Side-chain swaps in a nanobody against a bacterial glucitol/sorbitol EIIA protein

The surface covered by this nanobody was a patch of strands, flanked by helices and loops, on the glucitol/sorbitol-specific EIIA component of a bacterial phosphotransferase system (PTS). The strands presented methionine, isoleucine, phenylalanine and tyrosine side chains, with aspartates, histidines and further nonpolar residues nearby.

Target sequence: MMIYCARIVAIGLFVADGLTDKMLITFDSNGPKDCLDYSLSLEPSFREESLMILPGDRLMLAGHDYLVTAVGKGAQQALFELGHLTLVFNGDLNPCHVGAVHLSGPVPNLRDLHGNLVIEEGRP

Starting nanobody: QLQLVESGGGLVQAGGSMRLSCAASGSTSSPYMGWHRQAPGKQRELVAAIYLLLLEYDDSVKGRFTISRDNTKNTVYLQMNSLKVEDTAVYYCARSLGFDPDKLYWGQGTQVTVSS

Backbone model:
Amino acid sequence: MMIYCARIVAIGLFVADGLTDKMLITFDSNGPKDCLDYSLSLEPSFREESLMILPGDRLMLAGHDYLVTAVGKGAQQALFELGHLTLVFNGDLNPCHVGAVHLSGPVPNLRDLHGNLVIEEGRP
Amino acid sequence: QLQLVESGGGLVQAGGSMRLSCAASGSTSSPYMGWHRQAPGKQRELVAAIYLLLLEYDDSVKGRFTISRDNTKNTVYLQMNSLKVEDTAVYYCARSLGFDPDKLYWGQGTQVTVSS
């Protein structure tokens, strides 16, 4: 079941630097300029407030289907309120900070950062 | 290279207030700004942090301490109210240069001593 969907509408100035650190930040396209410089800008189209994002869920981005391995305790609230995620492509089981979502899979290429970001419940 | 200078520490009586400042020099666009502390014989621990717009506080300081920033002065602050003897420690400012909050640059620290 879908939890979240947003369209990627811009790539911030420092996003490429973040990918070399295995990290990708997102923000709602209406966010402050200094946040957007670090971020994929998102326009949300769907969110299911009755569902929680949990380890075992799937995140689809840049042609990849990632396994969610860790979720910071403030990450979903930041995503739903601000469009803000900190994605970490290292498969760790513990979040590196309160806003982080850790993913198992390759760091995406900058050129593939288009289309939608989608989060779905994991399937047994 | 990023240089961080803490100020504002010192001696304060229990129940008092104190404000720490951390000014950064050099290129300082950083997603992470934080305060950590180290009491004698203990490990350095997080006190409060800002990651872009997200705030995090250690449970022991919630409601008493407030982290804030002034981007025009490139400065992060820690307002500490209702201080307890247990808050006695060296307080360190931390900033990241990149995105990784595990790769931090540290100030030299400022002593905060809370007397009973």
């Amino acid at each position: 079941m879908m939890i979240y969907c947003a369209r990627i509408v811009a790539i911030g100035l420092f996003v490429a630097d973040g990918l070399t650190d295995k990290m990708l930040i997102t923000f709602d396209s209406n966010g402050p300029k200094d946040c957007l410089d670090y971020s994929l800008s998102l326009e949300p189209s769907f969110r299911e407030e009755s569902l929680m994002i949990l380890p075992g869920d799937r995140l689809m981005l840049a042609g990849h289907d990632y396994l969610v391995t860790a979720v910071g305790k403030g990450a979903q609230q930041a995503l739903f309120e601000l469009g803000h995620l900190t994605l970490v492509f290292n498969g760790d089981l513990n979040p590196c900070h309160v806003g982080a979502v850790h993913l198992s899979g390759p760091v995406p290429n900058l050129r593939d950062l288009h289309g939608n970001l989608v989060i779905e419940e994991g399937r047994p | 290279q990023l240089q961080l200078v803490e100020s504002g520490g010192g001696l304060v009586q229990a129940g008092g207030s104190m404000r720490l400042s951390c000014a950064a020099s050099g290129s300082t666009s950083s997603p992470y700004m934080g305060w950590h502390r180290q009491a004698p014989g203990k490990q350095r621990e997080l006190v409060a942090a800002i990651y872009l717009l997200l705030l995090e506080y250690d449970d022991s300081v919630k409601g008493r301490f407030t982290i804030s920033r002034d981007n025009t002065k490139n400065t992060v602050y820690l307002q500490m109210n209702s201080l307890k003897v247990e808050d006695t420690a060296v307080y360190y400012c931390a900033r990241s240069l990149g995105f990784d909050p595990d790769k931090l640059y540290w100030g030299q620290g400022t002593q905060v001593t809370v007397s009973s």

Every structure and every effect on binding described here came from computational prediction, and none was measured. Residues are numbered sequentially along each chain, without an antibody numbering scheme.

The starting binder met the target through all three complementarity-determining regions (CDRs): residues 29 to 31 of CDR1, residues 51 to 54 and 56 of CDR2, and residues 99 and 101 of CDR3. Each variant was made from, and compared with, the best binder so far, called the reference.

1. The swap p.Tyr51Arg replaced a CDR2 tyrosine that rested against target Ile25, Thr86 and His97. It was expected to reduce affinity, and the starting design remained the reference. The variant could not be placed reliably on the target, so its contacts were unknown. A flexible, charged side chain was probably a poor substitute for a flat ring on this partly nonpolar surface.

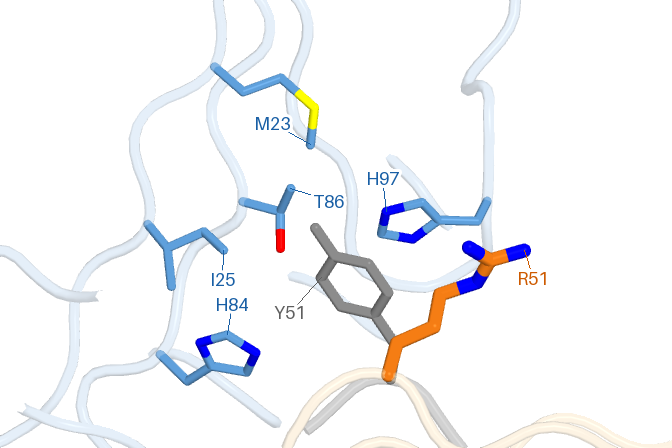
The swap p.Tyr51Arg near target Ile25, Thr86 and His97, with the old side chain in gray, the new one in orange and target residues in blue. These views use one predicted model apiece and draw its polar contacts as dashes; some don't hold up in repeat predictions, and the text doesn't count them.

2. This variant combined p.Leu52Asn in CDR2 with p.Phe99Leu in CDR3. Binder Leu52 had touched target Ile25, Phe27 and Tyr38, while binder Phe99 lay among target Phe14, Gly18, Asp21, Met23, Ile25 and Tyr38, with a backbone hydrogen bond to that aspartate. The pair was expected to hurt binding and was dropped. No dependable complex emerged. Both swaps removed nonpolar surface, and either could have been responsible.

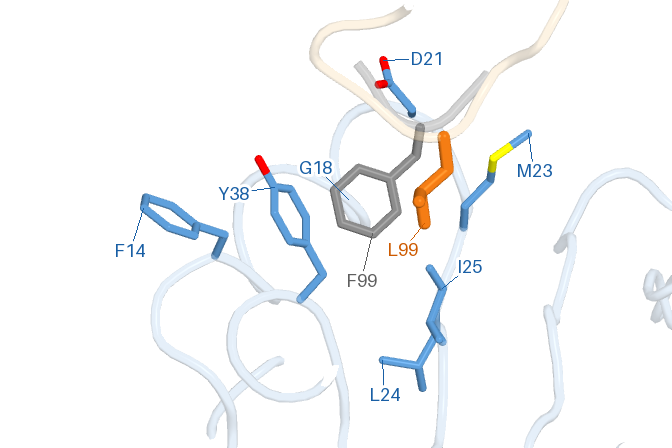
The swap p.Phe99Leu among target Phe14, Asp21, Met23, Ile25 and Tyr38.

3. Next, p.Pro31Ser changed a CDR1 proline that leaned on target Tyr38, and p.Phe99Trp enlarged the CDR3 ring lying between the target's helix and strand residues. Lower affinity was expected, so neither was kept. The binding geometry was uncertain. Serine may have loosened CDR1, or tryptophan may have crowded its site, but the effects could not be separated.

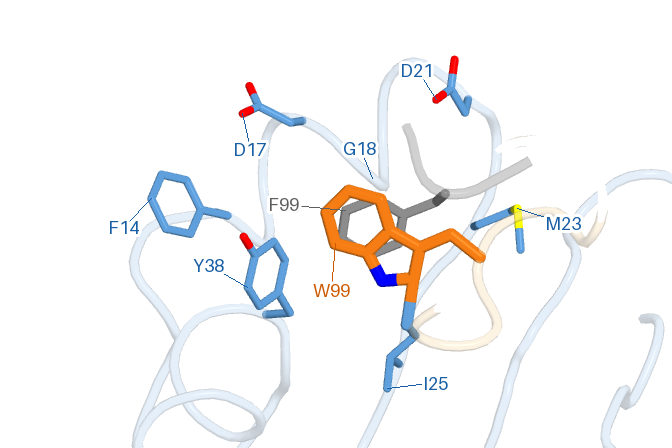
The swap p.Phe99Trp with target Phe14, Gly18, Met23, Ile25 and Tyr38.

4. With p.Tyr51Leu, an aliphatic side chain replaced the ring that met target Ile25, Thr86 and His97. This was expected to hurt, and the reference stood. Although no trustworthy arrangement was obtained, the result suggested that hydrophobicity alone did not replace the reach, flat face or hydroxyl group of tyrosine.

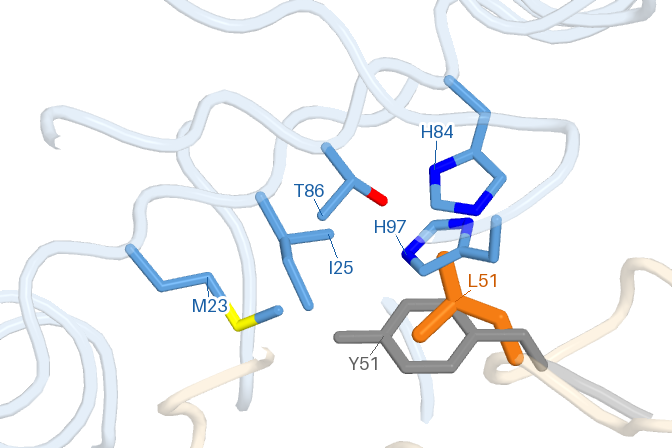
The swap p.Tyr51Leu beside target Ile25, Thr86 and His97.

5. The CDR2 swap p.Leu54Asn put an amide where leucine had contacted target His84 and Val98. It was expected to reduce affinity and was set aside. The new contacts could not be established. Since the two side chains are of broadly similar size, the loss of nonpolar character beside the target valine was a plausible cause.

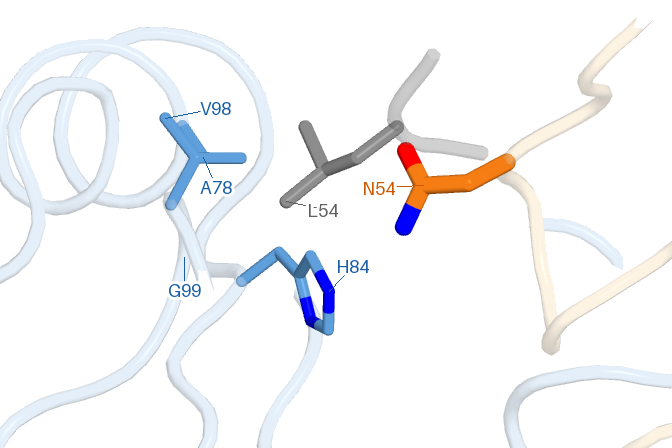
The swap p.Leu54Asn near target Ala78, His84 and Val98.

6. In CDR1, p.Ser29Ile replaced a serine that lay against target Tyr38 and made both side-chain and backbone hydrogen bonds to it. The swap was expected to enhance affinity, and this variant became the reference. Binder Ile29 lacked those hydrogen bonds but still touched target Tyr38 and also reached target Phe14 and Asp17. Covering two aromatic residues probably outweighed polar bonds for which water could compete.

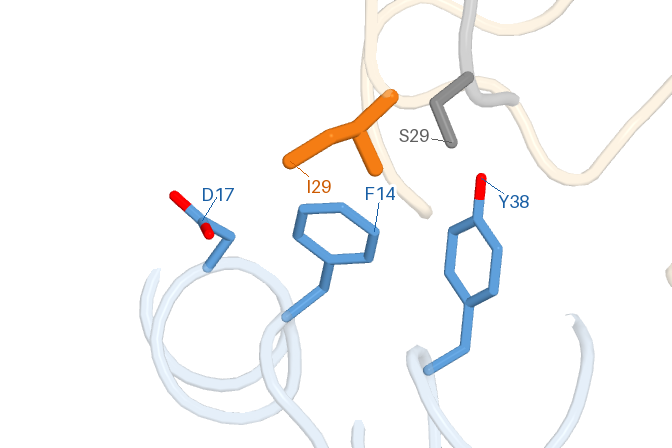
The swap p.Ser29Ile with target Phe14, Asp17 and Tyr38, the old binder overlaid on the new pose.

7. The swap p.Tyr51Leu was then made in the Ile29 binder, where the tyrosine still contacted target Ile25, Thr86 and His97. It was expected to hurt greatly and was discarded. Once more the complex was poorly defined. The gain in CDR1 apparently did not compensate for losing the CDR2 ring.

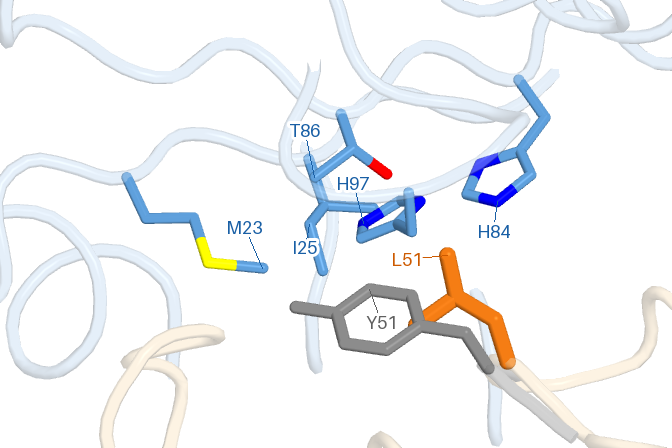
The swap p.Tyr51Leu with target Met23, Ile25, His84, Thr86 and His97.

8. In CDR3, p.Asp100Pro altered a residue that only grazed target Asp21 and Met23. A large reduction in affinity was expected, and aspartate stayed. The variant had no reliable placement, and such slight contacts did not explain the loss. Proline restricts the backbone and lacks an amide hydrogen, so it may have distorted the loop carrying binder Phe99.

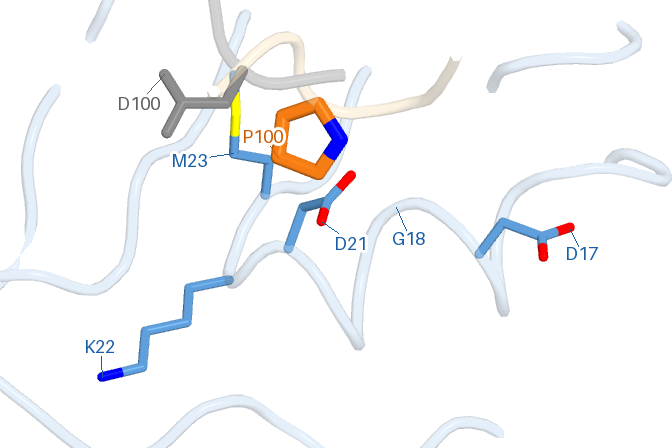
The swap p.Asp100Pro near target Asp21 and Met23, the variant overlaid on the earlier design's pose.

9. Two CDR1 swaps, p.Ile29Ser and p.Pro31Leu, came together. The isoleucine had covered target Phe14, Asp17 and Tyr38, and the proline had met the same tyrosine. The combination was expected to reduce affinity sharply and was not retained. Its contacts remained unresolved. Restoring serine presumably gave up the earlier gain, while the contribution of leucine could not be isolated.

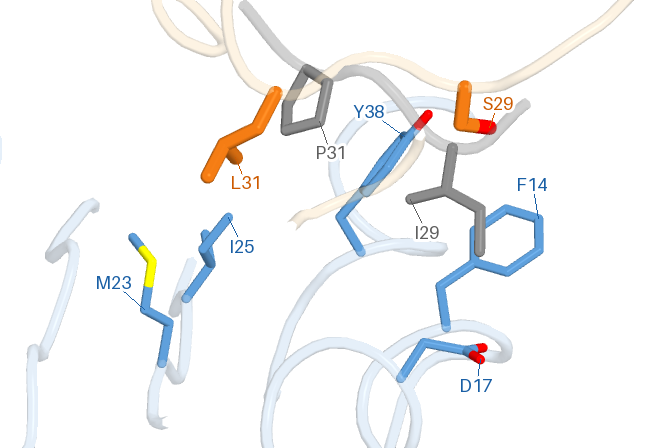
The swaps p.Ile29Ser and p.Pro31Leu near target Phe14, Asp17 and Tyr38, the variant overlaid on the earlier design's pose.

10. The swap p.Leu52Pro changed the CDR2 leucine seated on target strand residues Ile25, Phe27 and Tyr38. It was expected to hurt badly, leaving the reference unchanged. No convincing bound structure was produced. Proline probably covered less of this hydrophobic patch and may also have bent the loop.

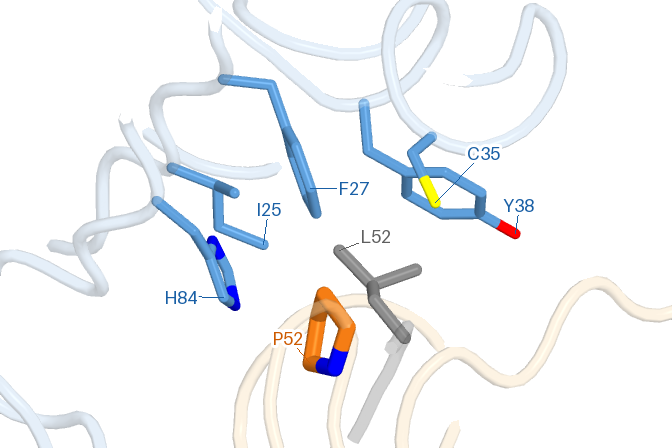
The swap p.Leu52Pro near target Ile25, Phe27 and Tyr38, the variant overlaid on the earlier design's pose.

11. At the neighboring position, p.Leu53Val shortened a side chain that touched target Phe27, Pro32 and Cys35. This was expected to help, and the variant became the reference. Binder Val53 kept only the contact with target Phe27, and binder Glu56 eased away from target Val98. These losses did not explain the improvement, although a compact, beta-branched residue may have suited the loop's shape.

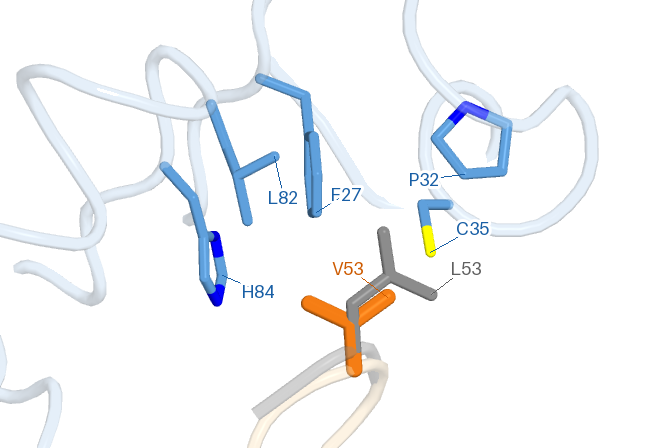
The swap p.Leu53Val beside target Phe27, Pro32 and Cys35.

12. This variant paired p.Ile29Met with p.Tyr51Ser. In the reference, the isoleucine met target Phe14, Asp17 and Tyr38, and the tyrosine met target Ile25 and His97. Affinity was expected to fall steeply, so both swaps were dropped. Binder Met29 retained only target Tyr38, and binder Ser51 merely brushed target His84 and His97, although binder Leu54 gained contact with target Gly99. Thinner packing at both swapped sites was the likely cause, in unknown proportions.

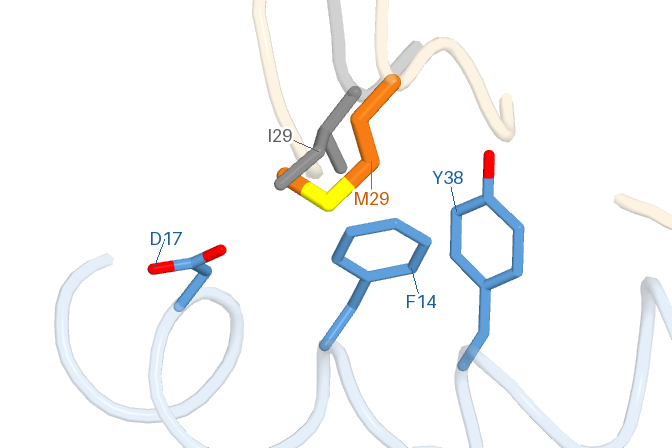
The swap p.Ile29Met with target Phe14, Asp17 and Tyr38.

13. The swap p.Glu56Val removed a CDR2 charge that was now only in glancing contact with target His97 and Val98. It was expected to hurt severely, and glutamate was kept. The variant's position on the target was uncertain, and the earlier contacts offered no clear explanation. A polar residue may have been preferable at this edge of the interface.

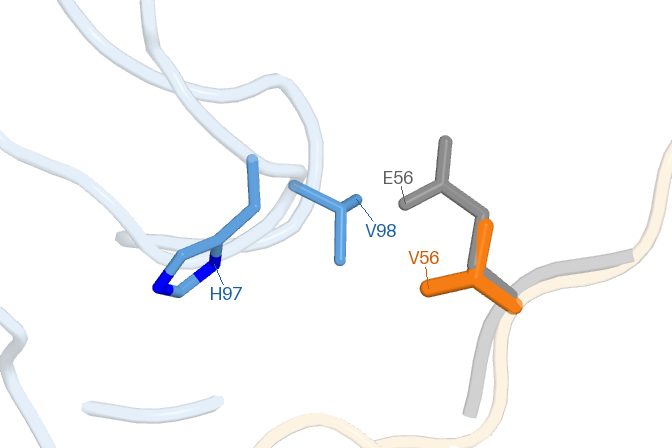
The swap p.Glu56Val near target His97 and Val98, the variant overlaid on the earlier design's pose.

14. The swaps p.Leu54Arg and p.Phe99Leu were made together. Binder Leu54 had rested on target His84 and Val98, and binder Phe99 had filled the site lined by target Phe14, Asp17, Gly18, Asp21, Met23, Ile25 and Tyr38. The pair was expected to reduce affinity greatly and was rejected. No reliable contacts could be assigned. Added charge at one site, loss of the ring at the other, or both could have accounted for the result.

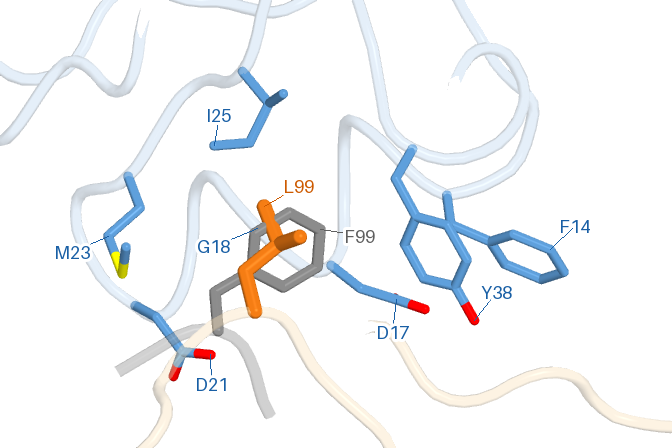
The swap p.Phe99Leu amid target Phe14, Asp17, Asp21, Met23, Ile25 and Tyr38.

15. With p.Tyr51Val, a short branched residue replaced the ring spanning target Ile25 and His97. Much weaker binding was expected, and the reference held. Binder Val51 touched target His97 but no longer reached target Ile25. Elsewhere, binder Leu54 and Glu56 gained contacts with target Ala78 and Val98, respectively, while binder Asn71 lost a hydrogen bond to target Asp34. Together with the other swaps at this position, this suggested a need for both the length and the shape of tyrosine.

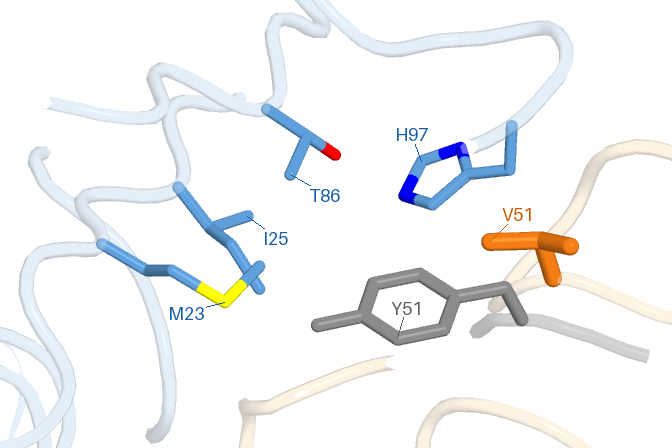
The swap p.Tyr51Val near target Met23, Ile25, Thr86 and His97.

16. The swap p.Leu54Tyr introduced an aromatic ring where leucine lay against target His84 and Val98. It was expected to hurt considerably and was not carried forward. The bound arrangement could not be defined, but the longer, more rigid side chain may have fitted poorly between these target loop residues.

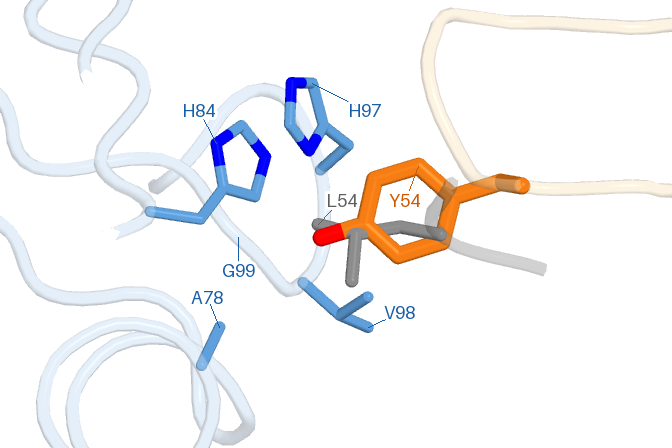
The swap p.Leu54Tyr with target Ala78, His84, His97 and Val98.

17. This variant joined p.Leu55Ile in CDR2 to p.Leu97Lys in CDR3. Binder Leu55 had no consistent contact with the target, and binder Leu97 only skimmed target Asp21. Together the swaps were expected to enhance affinity, and both entered the reference. Contacts at the two positions were essentially unchanged and did not explain the gain. Lysine might have been attracted to the target aspartate, or isoleucine might have steadied CDR2, but neither swap was tested alone.

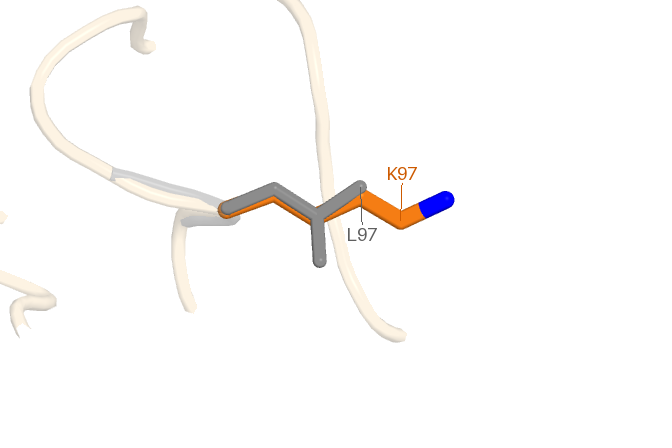
The swap p.Leu97Lys, with no target residue near enough to be drawn.

18. The swap p.Phe99Gln put a polar amide in place of the ring that contacted target Phe14, Asp17, Gly18, Asp21, Met23, Ile25 and Tyr38. It was expected to reduce affinity markedly, and phenylalanine stayed. Binder Gln99 kept the backbone hydrogen bond to target Asp21 and added a hydrogen bond to the backbone of target Phe14, but its packing shrank to target Gly18, Ile25 and Tyr38. Binder Ile29 lost target Phe14 and Asp17 while gaining a backbone hydrogen bond to target Tyr38, and binder Tyr51 regained target Thr86. The new interactions apparently could not repay the lost nonpolar burial.

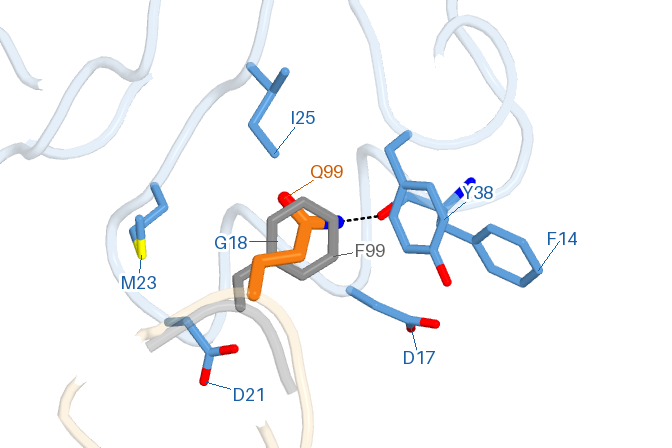
The swap p.Phe99Gln among target Phe14, Gly18, Asp21, Ile25 and Tyr38.

19. In p.Leu54Thr, a smaller, hydroxyl-bearing residue replaced a leucine that by now touched target Ala78, His84 and Val98. This was expected to hurt greatly, and the swap was dropped. Binder Thr54 made only faint contact with target His84 and Val98, and binder Pro101 lost its contact with target Cys96. Threonine was probably too short and polar for a site that had also favored leucine over asparagine and tyrosine.

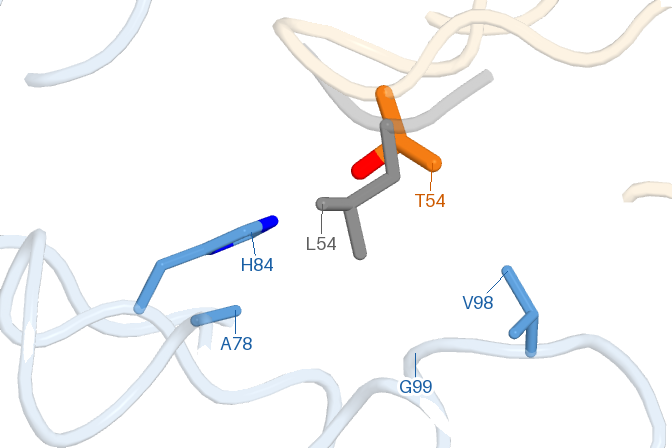
The swap p.Leu54Thr beside target Ala78, His84 and Val98.

The best design overall was variant 17, which carried p.Ser29Ile, p.Leu53Val, p.Leu55Ile and p.Leu97Lys. It was expected to bind far more strongly than the starting nanobody, and its interface was predicted with confidence.

Final nanobody: QLQLVESGGGLVQAGGSMRLSCAASGSTISPYMGWHRQAPGKQRELVAAIYLVLIEYDDSVKGRFTISRDNTKNTVYLQMNSLKVEDTAVYYCARSKGFDPDKLYWGQGTQVTVSS

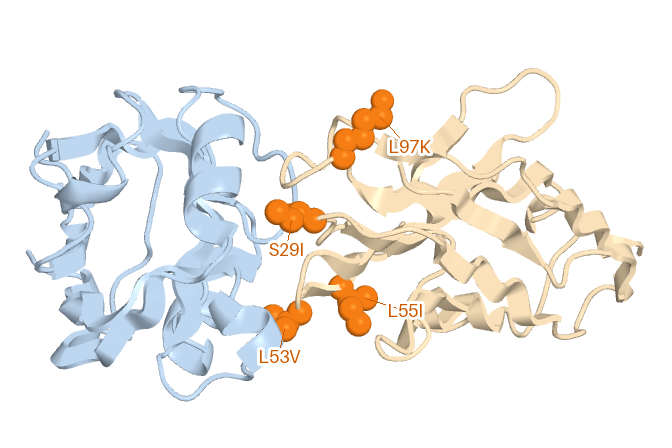
The whole final complex, with the target in pale blue, the binder in pale orange and side chains that differ from the start as orange spheres.

The predictions favored a binder that covered the target's nonpolar patch with closely fitting side chains. In CDR3, this meant phenylalanine at position 99, lying between target Phe14, Met23, Ile25 and Tyr38, with binder Pro101 against target Met23 and Cys96. In CDR1, it meant isoleucine at 29, bridging target Phe14 and Tyr38, beside a retained proline at 31. In CDR2, the preferred residues were tyrosine at 51 across target Ile25 and His97, leucine at 52 on target Ile25 and Tyr38, a compact valine at 53 on target Phe27, and leucine at 54 against target Ala78, His84 and Val98.

At the margins, the predictions favored binder Ile55 and Lys97 as a pair, and keeping binder Glu56 and Asp100 despite their modest contacts. They disfavored removing the ring at binder position 51 or 99, placing polar or bulky residues at 54, and introducing proline at 52 or 100. At both 29 and 99, well-fitted nonpolar contact was expected to be worth more than extra hydrogen bonds.